# A nanobody against a DUF385 domain-containing protein

The surface covered by this nanobody was largely hydrophobic, formed by a short helix, neighbouring strands and the loops beside them. It belonged to a DUF385 domain-containing protein from Actinomycetota. All structures and binding effects described here were computed rather than measured, and they may be mistaken.

Target sequence: MLKVEGDLLRYNMNWLENLGAFGRDPKAKISDLNSVTRHKNPWTTEVLRGIRAPGTGFPFLIMLGTMWHRRGRDFCVVYKRNPVLILEFNGAGFKRWVIPDTRENLEVLKSAKPRVDLPE

Starting nanobody sequence: QVQLVESGGGLVQAGDSLRLSCAASGRTSSIVVMGWFRQAPGKERERVASINLFGGITDYADSVKGRFTISRDNAKRTLYLQMNTLKPEDTAVYYCAALLSLPLLYWGQGTQVTVSS

Predicted complex (target, then binder):
């Protein structure tokens, strides 16, 4: 679930995600957020790109953790065939966060008042 | 259903070693990751270590790297946590956890580890 911490966005992993992602909660500056797009089907090479680092992955069921791509690292949280948001960042750290497309996450993004358009 | 039962907790001195065990039973074929969490009094539950059951890949919290080792015995359906060089700050209830691919998260009842100085 997304959280706002001052000028930062954080993906606050629940215990299931903590167990399966083999990593820590990602953080990024709200000012580094370059785009937010919605993807109805997360099981595509556009959404899940490159090579999976250690984590949890079963096609069409779950993807938790880091994916390595020549353009940078992606943080991924995917459940079943549920839609995702892709948050793209400028700067160091993860280039993209692939996270659940939930009302709660969108409301947190809206409250952060980013300089990018948000999907409906 | 999956049942997880921890054992091996106790009271030890700083610098000592302790080995925790977690027996898994029930429909265990769907388990894809297992791990250990701990919860100290007044603190939130935190992940200590994870292991992928098919590749054997492990990951550790920074506070325990180099001191703790997660492992398992497939034949016995048992997860272990070897805890070396124990410190008073390692005092907590330790929980076994299992992640199924569905996804579902199961917990054991917990076992107390107390490290005196």
């Amino acid at each position: 679930m997304l959280k706002v911490e001052g000028d930062l966005l954080r993906y606050n992993m629940n215990w299931l995600e903590n167990l399966g992602a083999f990593g820590r909660d990602p953080k990024a500056k709200i000012s580094d957020l370059n785009s937010v797009t919605r993807h109805k089907n997360p099981w595509t090479t556009e959404v899940l790109r490159g090579i999976r680092a250690p984590g949890t992955g079963f096609p069409f069921l779950i993807m938790l953790g880091t994916m390595w791509h020549r353009r940078g690292r992606d943080f991924c949280v995917v459940y079943k065939r549920n839609p995702v948001l892709i948050l793209e960042f400028n700067g160091a750290g993860f280039k993209r966060w692939v996270i659940p497309d939930t009302r709660e996450n969108l409301e947190v993004l809206k409250s952060a008042k980013p300089r990018v358009d948000l999907p409906e | 259903q999956v049942q997880l039962v921890e054992s091996g907790g106790g009271l030890v001195q700083a610098g000592d070693s302790l080995r925790l065990s977690c027996a898994a039973s029930g429909r265990t074929s769907s388990i894809v990751v297992m791990g250990w969490f701990r919860q100290a009094p007044g603190k939130e539950r935190e992940r200590v270590a994870s292991i992928n059951l098919f590749g054997g890949i492990t990951d550790y919290a920074d506070s325990v790297k180099g001191r703790f080792t997660i492992s398992r015995d497939n034949a016995k359906r048992t997860l272990y946590l070897q805890m070396n060089t124990l410190k008073p700050e390692d005092t907590a209830v330790y929980y076994c956890a299992a992640l199924l691919s569905l996804p579902l998260l199961y917990w054991g009842q917990g076992t107390q580890v107390t490290v005196s100085s």

Residues are numbered sequentially along each chain, without an antibody numbering scheme. The target's helix supplied W15, L16, N18 and L19, its strands T56, F58, I62 and Y79, and its loops F22, R24 and P54. The binder met them with its framework and all three CDR loops. Each variant was made from, and compared with, the best design so far, called the working design.

## 1. L105W

Predicted affinity for the L105W variant fell sharply. In the binder's CDR3, L105 had rested against W15 and L16 of the target helix. With tryptophan there, no reliable binding arrangement emerged. Both side chains are hydrophobic, so the likely problem was fitting a broad, rigid ring into space that suited leucine. The change was dropped.

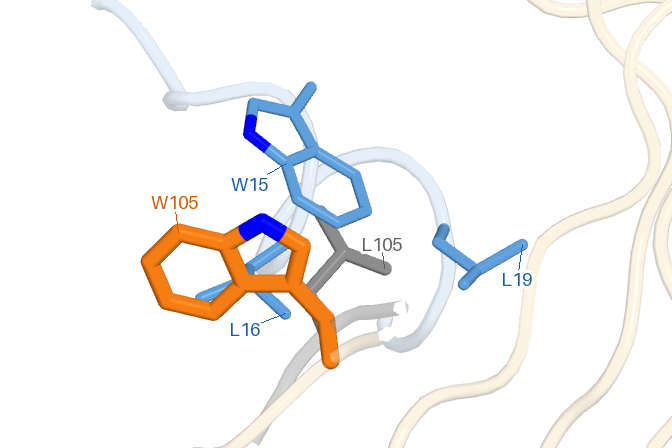
L105W beside target W15, L16 and L19, with the old side chain in gray, the new one in orange and target residues in blue. Here and below, any dashes link polar atoms that lie close in one sampled model; a bond that most other predictions lack is treated as absent in the text.

## 2. S50G

Applied to the working design, S50G strongly disfavored predicted binding. The CDR2 serine had hydrogen-bonded to the backbone of target L19 and touched F22, whereas the glycine variant could not be placed with confidence. Glycine lacks the hydroxyl and loosens the backbone, and either effect could have mattered. Serine stayed.

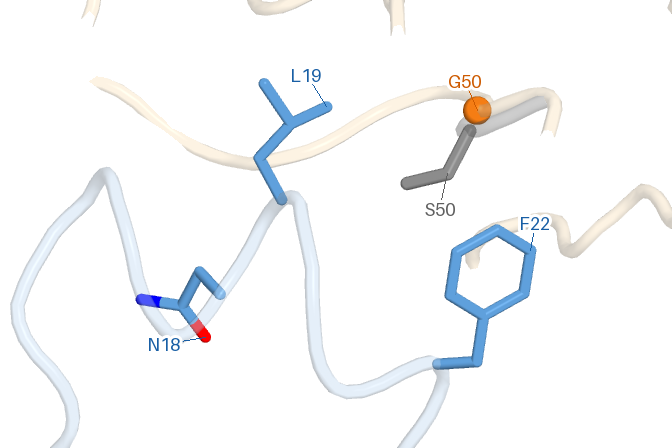
S50G, laid onto the earlier design's pose, near target N18, L19 and F22.

## 3. D59K

The D59K variant was predicted to engage the target far less strongly than the working design did. Like the aspartate, the new CDR2 lysine lay against target F22, but it brought a positive charge close to target R24. Binder R47 gained a hydrogen bond to target N18, while S50 lost its bond to the L19 backbone. Repulsion and that lost bond plausibly explained the decline, and D59 was retained.

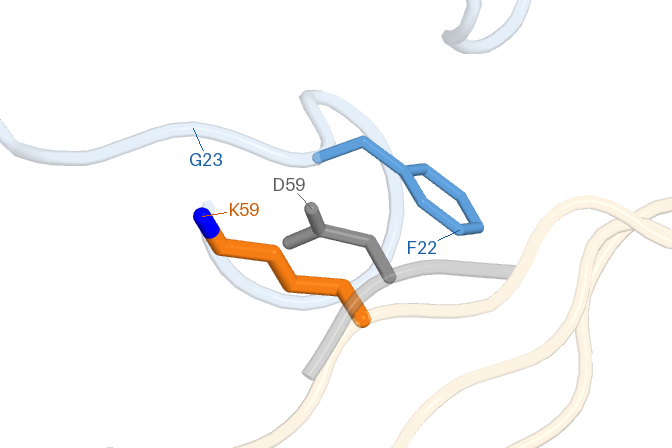
D59K beside target F22 and G23.

## 4. A97K

With A97K, predicted affinity dropped steeply. This CDR3 alanine had only grazed target L19, and its replacement left no dependable model of the complex. A slight contact need not mean spare room: a long, charged lysine was probably hard to accommodate beside the hydrophobic helix. The working design was unchanged.

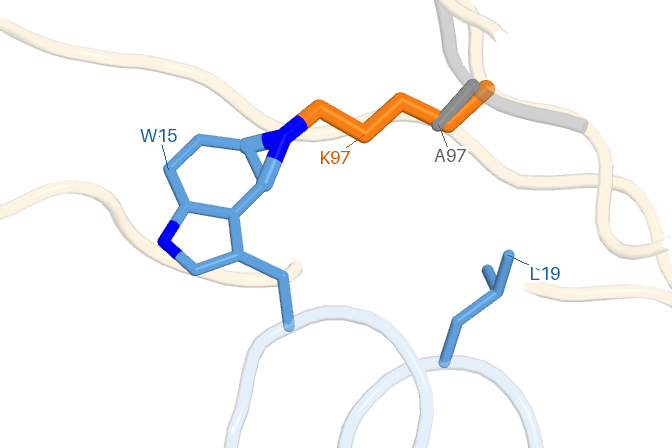
A97K near target W15 and L19.

## 5. L53V

Introducing L53V favored binding in the prediction. Neither leucine nor valine at this CDR2 position made steady contact with the target. Elsewhere, target R24 gained a salt bridge with binder D59 and a hydrogen bond to the backbone of binder Y60, although the like-charged R47 also came close. The smaller, branched side chain may have helped indirectly by adjusting the loop. L53V entered the working design.

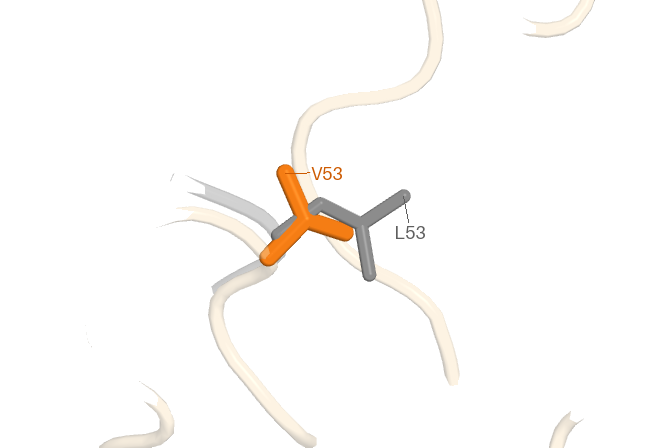
L53V, with no target residue close enough to be drawn.

## 6. V33W and A97I

The variant with V33W and A97I was modelled as binding much more weakly than the working design. V33 in CDR1 had nestled against target L19 and F22, with A97 just reaching L19. No credible pose remained after both were enlarged. Crowding around L19 seemed likely, though neither change could be blamed individually. Both were discarded.

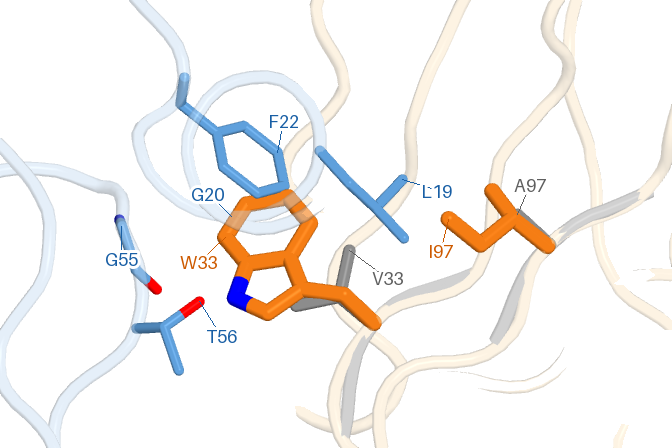
V33W and A97I, laid onto the earlier design's pose, near target L19, G20, F22, G55 and T56.

## 7. G35R, F54Y, I57V and P103S

Predicted affinity for the combination of G35R, F54Y, I57V and P103S went far down. G35 in CDR1 had skimmed target L19. In CDR2, F54 had met target F58, and I57 had met F22 and P54, while P103 in CDR3 had lain against I62 and Y79.

The variant had no trustworthy placement. Forcing arginine in beside L19 and losing proline's rigid, nonpolar ring were both plausible causes, but their effects could not be separated from the others. None of the changes was kept.

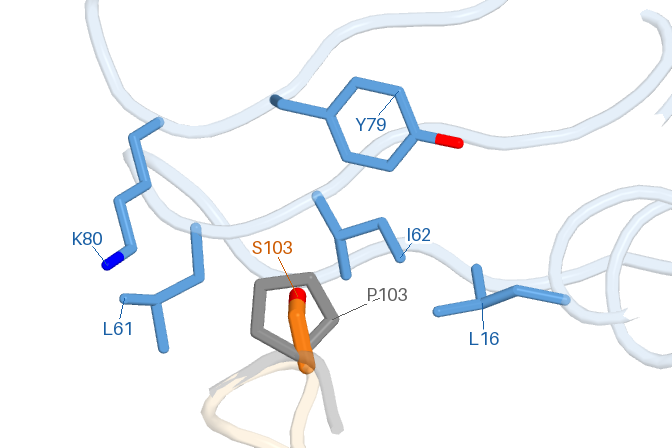
P103S, laid onto the earlier design's pose, near target L16, L61, I62, Y79 and K80.

## 8. S50G and S101G

Applied together, S50G and S101G heavily disfavored computed binding. S50 had touched target L19 and F22 and bonded to the L19 backbone, while S101 in CDR3 had contacted target F58. The position of the double variant was uncertain. Since S50G alone had done similar damage, little could be learned about S101G. Both serines remained.

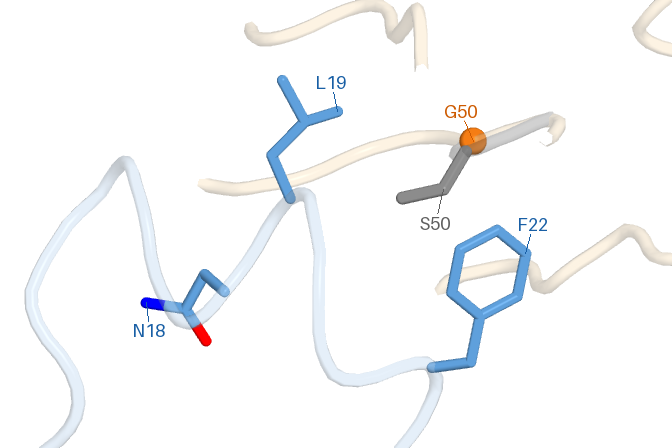
S50G, laid onto the earlier design's pose, with target N18, L19 and F22.

## 9. V32L and S101R

The variant carrying V32L and S101R was predicted to engage the target more strongly than the working design did. Both positions kept their contact with target F58 and reached further: L32 in CDR1 to T56, and R101 to L61. Binder V33 also picked up target T56, and L99 picked up I62.

Arginine's long stem can lie along a hydrophobic surface while its charge stays in water. Fuller coverage of the strands probably explained the gain, though neither change was tested alone. Both were carried forward.

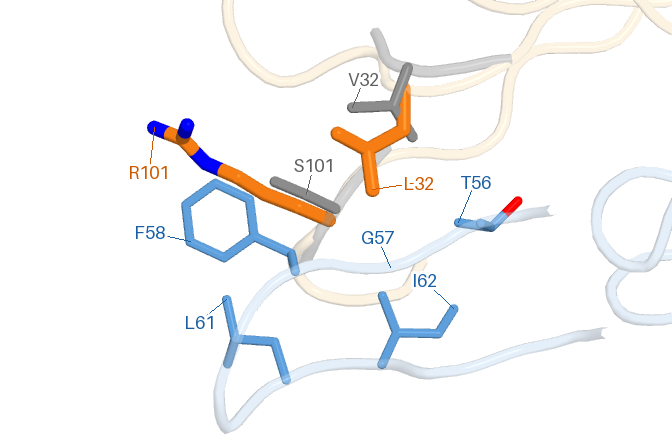
S101R and V32L beside target T56, G57, F58, L61 and I62.

## 10. S50D, N52G, I57D and L105W

Predicted affinity fell a long way with S50D, N52G, I57D and L105W, and no convincing complex was found. In CDR2, S50 had bonded to the target's L19 backbone, N52 had brushed F22, and I57 had covered F22 and P54. L105 had sat against W15 and L16. Two acids near nonpolar residues may have been costly, but L105W had already been very harmful alone. The set was rejected.

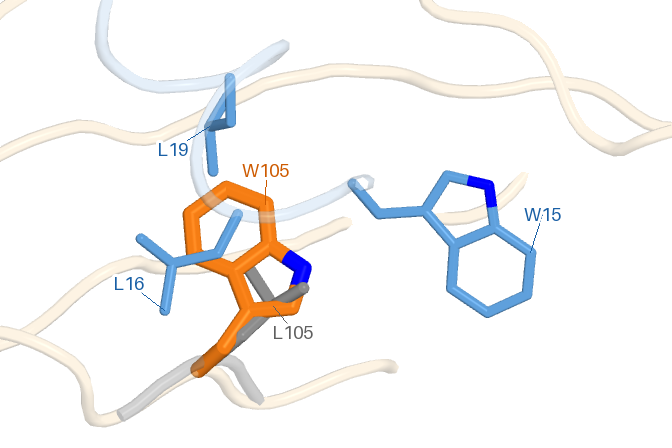
L105W, laid onto the earlier design's pose, near target W15, L16 and L19.

## 11. A97V and R101Q

In the working design, A97V with R101Q disfavored predicted binding. Valine made fuller contact with target L19 than alanine had, while binder L99 lost that contact. Glutamine, shorter than arginine, still touched target F58 but no longer reached L61. Binder N52 gained a hydrogen bond to the backbone of target G55. Reduced strand coverage or crowding at L19 could have caused the decline, and neither change was adopted.

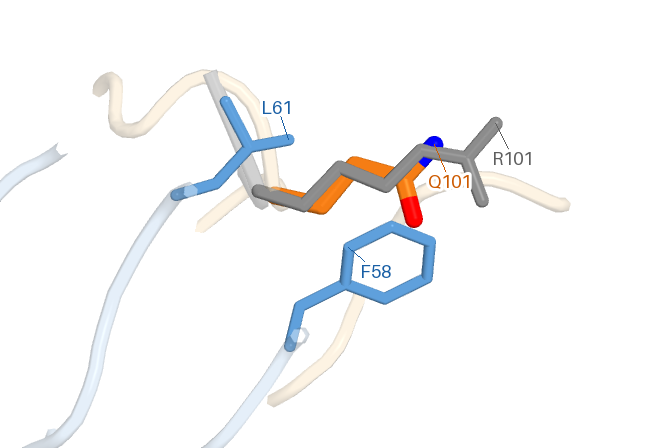
R101Q beside target F58 and L61.

## 12. I57V

The I57V variant was expected to engage the target about as strongly as the working design did. Valine preserved both of isoleucine's contacts, with target F22 and P54, so the extra carbon apparently contributed little. This also made I57V an unlikely main cause of the loss in variant 7. Isoleucine stayed in the working design.

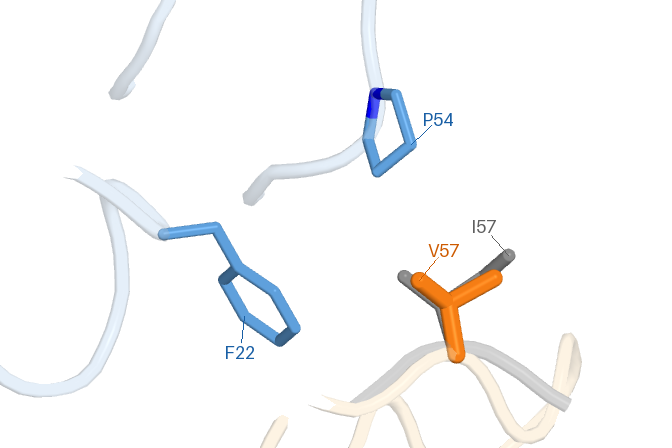
I57V beside target F22 and P54.

## 13. G35Y and S50D

For G35Y with S50D, computed affinity was far lower. G35 had lightly touched target L19, and S50 had bonded to its backbone and lain against F22. The variant yielded no reliable pose. Tyrosine may have been too bulky, and aspartate normally cannot donate a hydrogen bond as serine does. Either could have been responsible, and both were dropped.

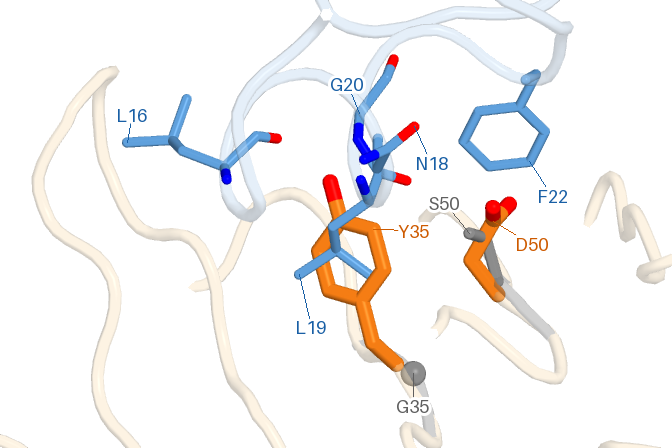
S50D and G35Y, laid onto the earlier design's pose, near target L16, N18, L19, G20 and F22.

## 14. V33T

Applied to the working design, V33T was roughly neutral for predicted binding. Threonine, similar in shape to valine, kept the contacts with target L19 and F22 and turned a simple contact with T56 into a hydrogen bond. Binder N52 bonded to the target's G55 backbone, while L99 lost contact with L19. The new bonds may only have offset the lost packing and the cost of shedding water. The change was not adopted.

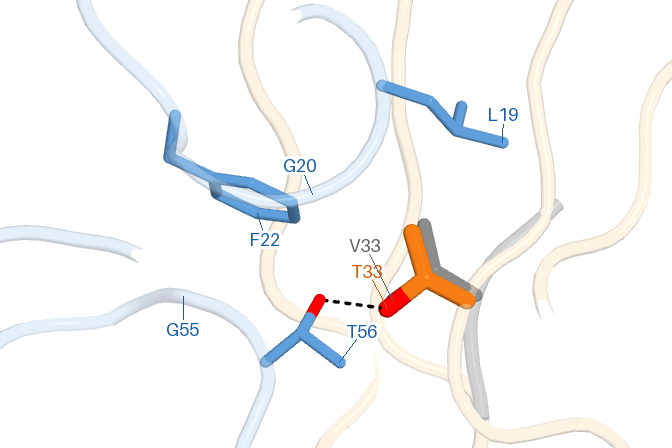
V33T beside target L19, G20, F22, G55 and T56.

## 15. L104E

The L104E variant was predicted to hold the target about as well as the working design did. Both leucine and glutamate at this CDR3 position made only glancing contact with target L16. The side chain probably faced mostly solvent, where charge is easily tolerated. The working design stayed as it was.

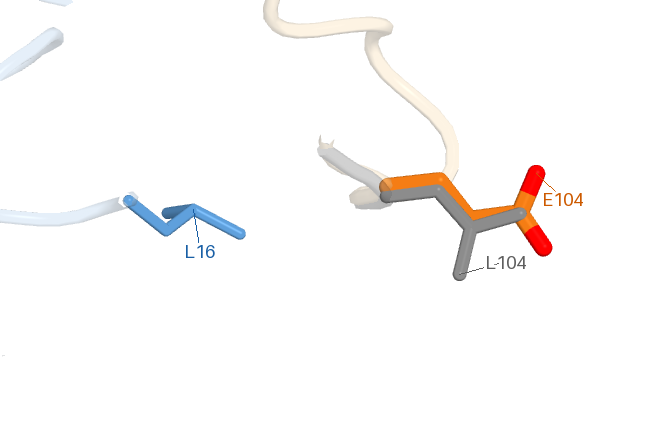
L104E near target L16.

## 16. V33T, F54A, I57R and L104E

Predicted affinity for the variant with V33T, F54A, I57R and L104E went up. T33 again touched target L19 and F22 and bonded to T56, while binder N52 bonded to the G55 backbone and L99 lost L19. Position 54 had no steady contact before or after. R57 kept target P54 but gave up F22, and E104 only skimmed L16.

V33T and L104E had each been about neutral, which pointed to F54A, I57R or a combined effect. The contacts did not explain the gain. All four changes were kept.

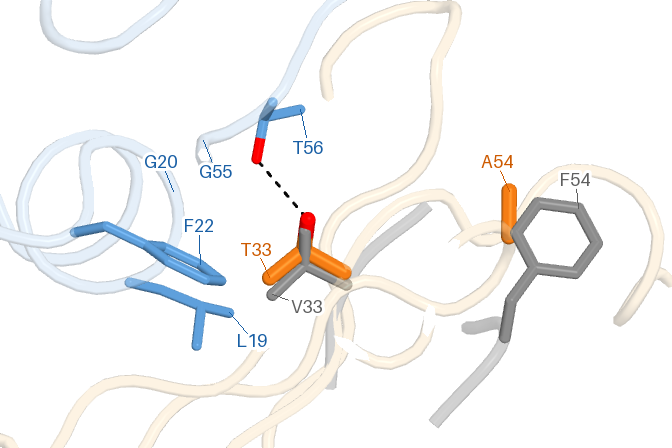
V33T and F54A near target L19, G20, F22, G55 and T56.

## What this target wants from a binder

Variant 16 was the best design overall, with a confidently modelled interface and much stronger predicted binding than the start. It carried V32L, V33T, L53V, F54A, I57R, S101R and L104E.

Final nanobody sequence: QVQLVESGGGLVQAGDSLRLSCAASGRTSSILTMGWFRQAPGKERERVASINVAGGRTDYADSVKGRFTISRDNAKRTLYLQMNTLKPEDTAVYYCAALLRLPELYWGQGTQVTVSS

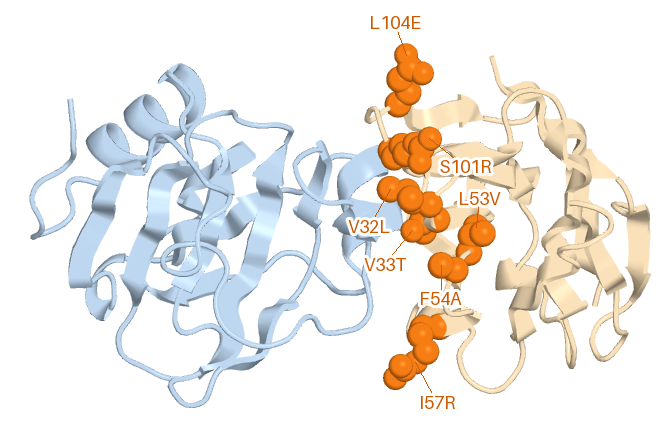
The whole final complex, with the target in pale blue, the binder in pale orange and side chains that differ from the start as orange spheres.

The predictions favored close-fitting, mostly nonpolar cover for the target helix. Binder L105 met W15 and L16, supported by L99 and by framework residues F37, R45 and W107, of which none was varied. Around target L19 and F22, the favored residues were small: valine or threonine at binder position 33, glycine at 35, alanine at 97, and serine at 50 for its hydrogen bond to the target backbone.

Over the target strands, the predictions favored longer reach from the binder's L32 and R101 together, with P103 lying against I62 and Y79. Near target R24, they favored aspartate at binder position 59, while D62 supplied the final salt bridge. Binder positions 57 and 104 allowed more variety.

The changes to avoid, on these predictions, were tryptophan at binder position 105, glycine at 50, and lysine at 59 or 97. Bulky residues at 33 or 35 and aspartate at 50 were also suspect, though they were tested only in combinations.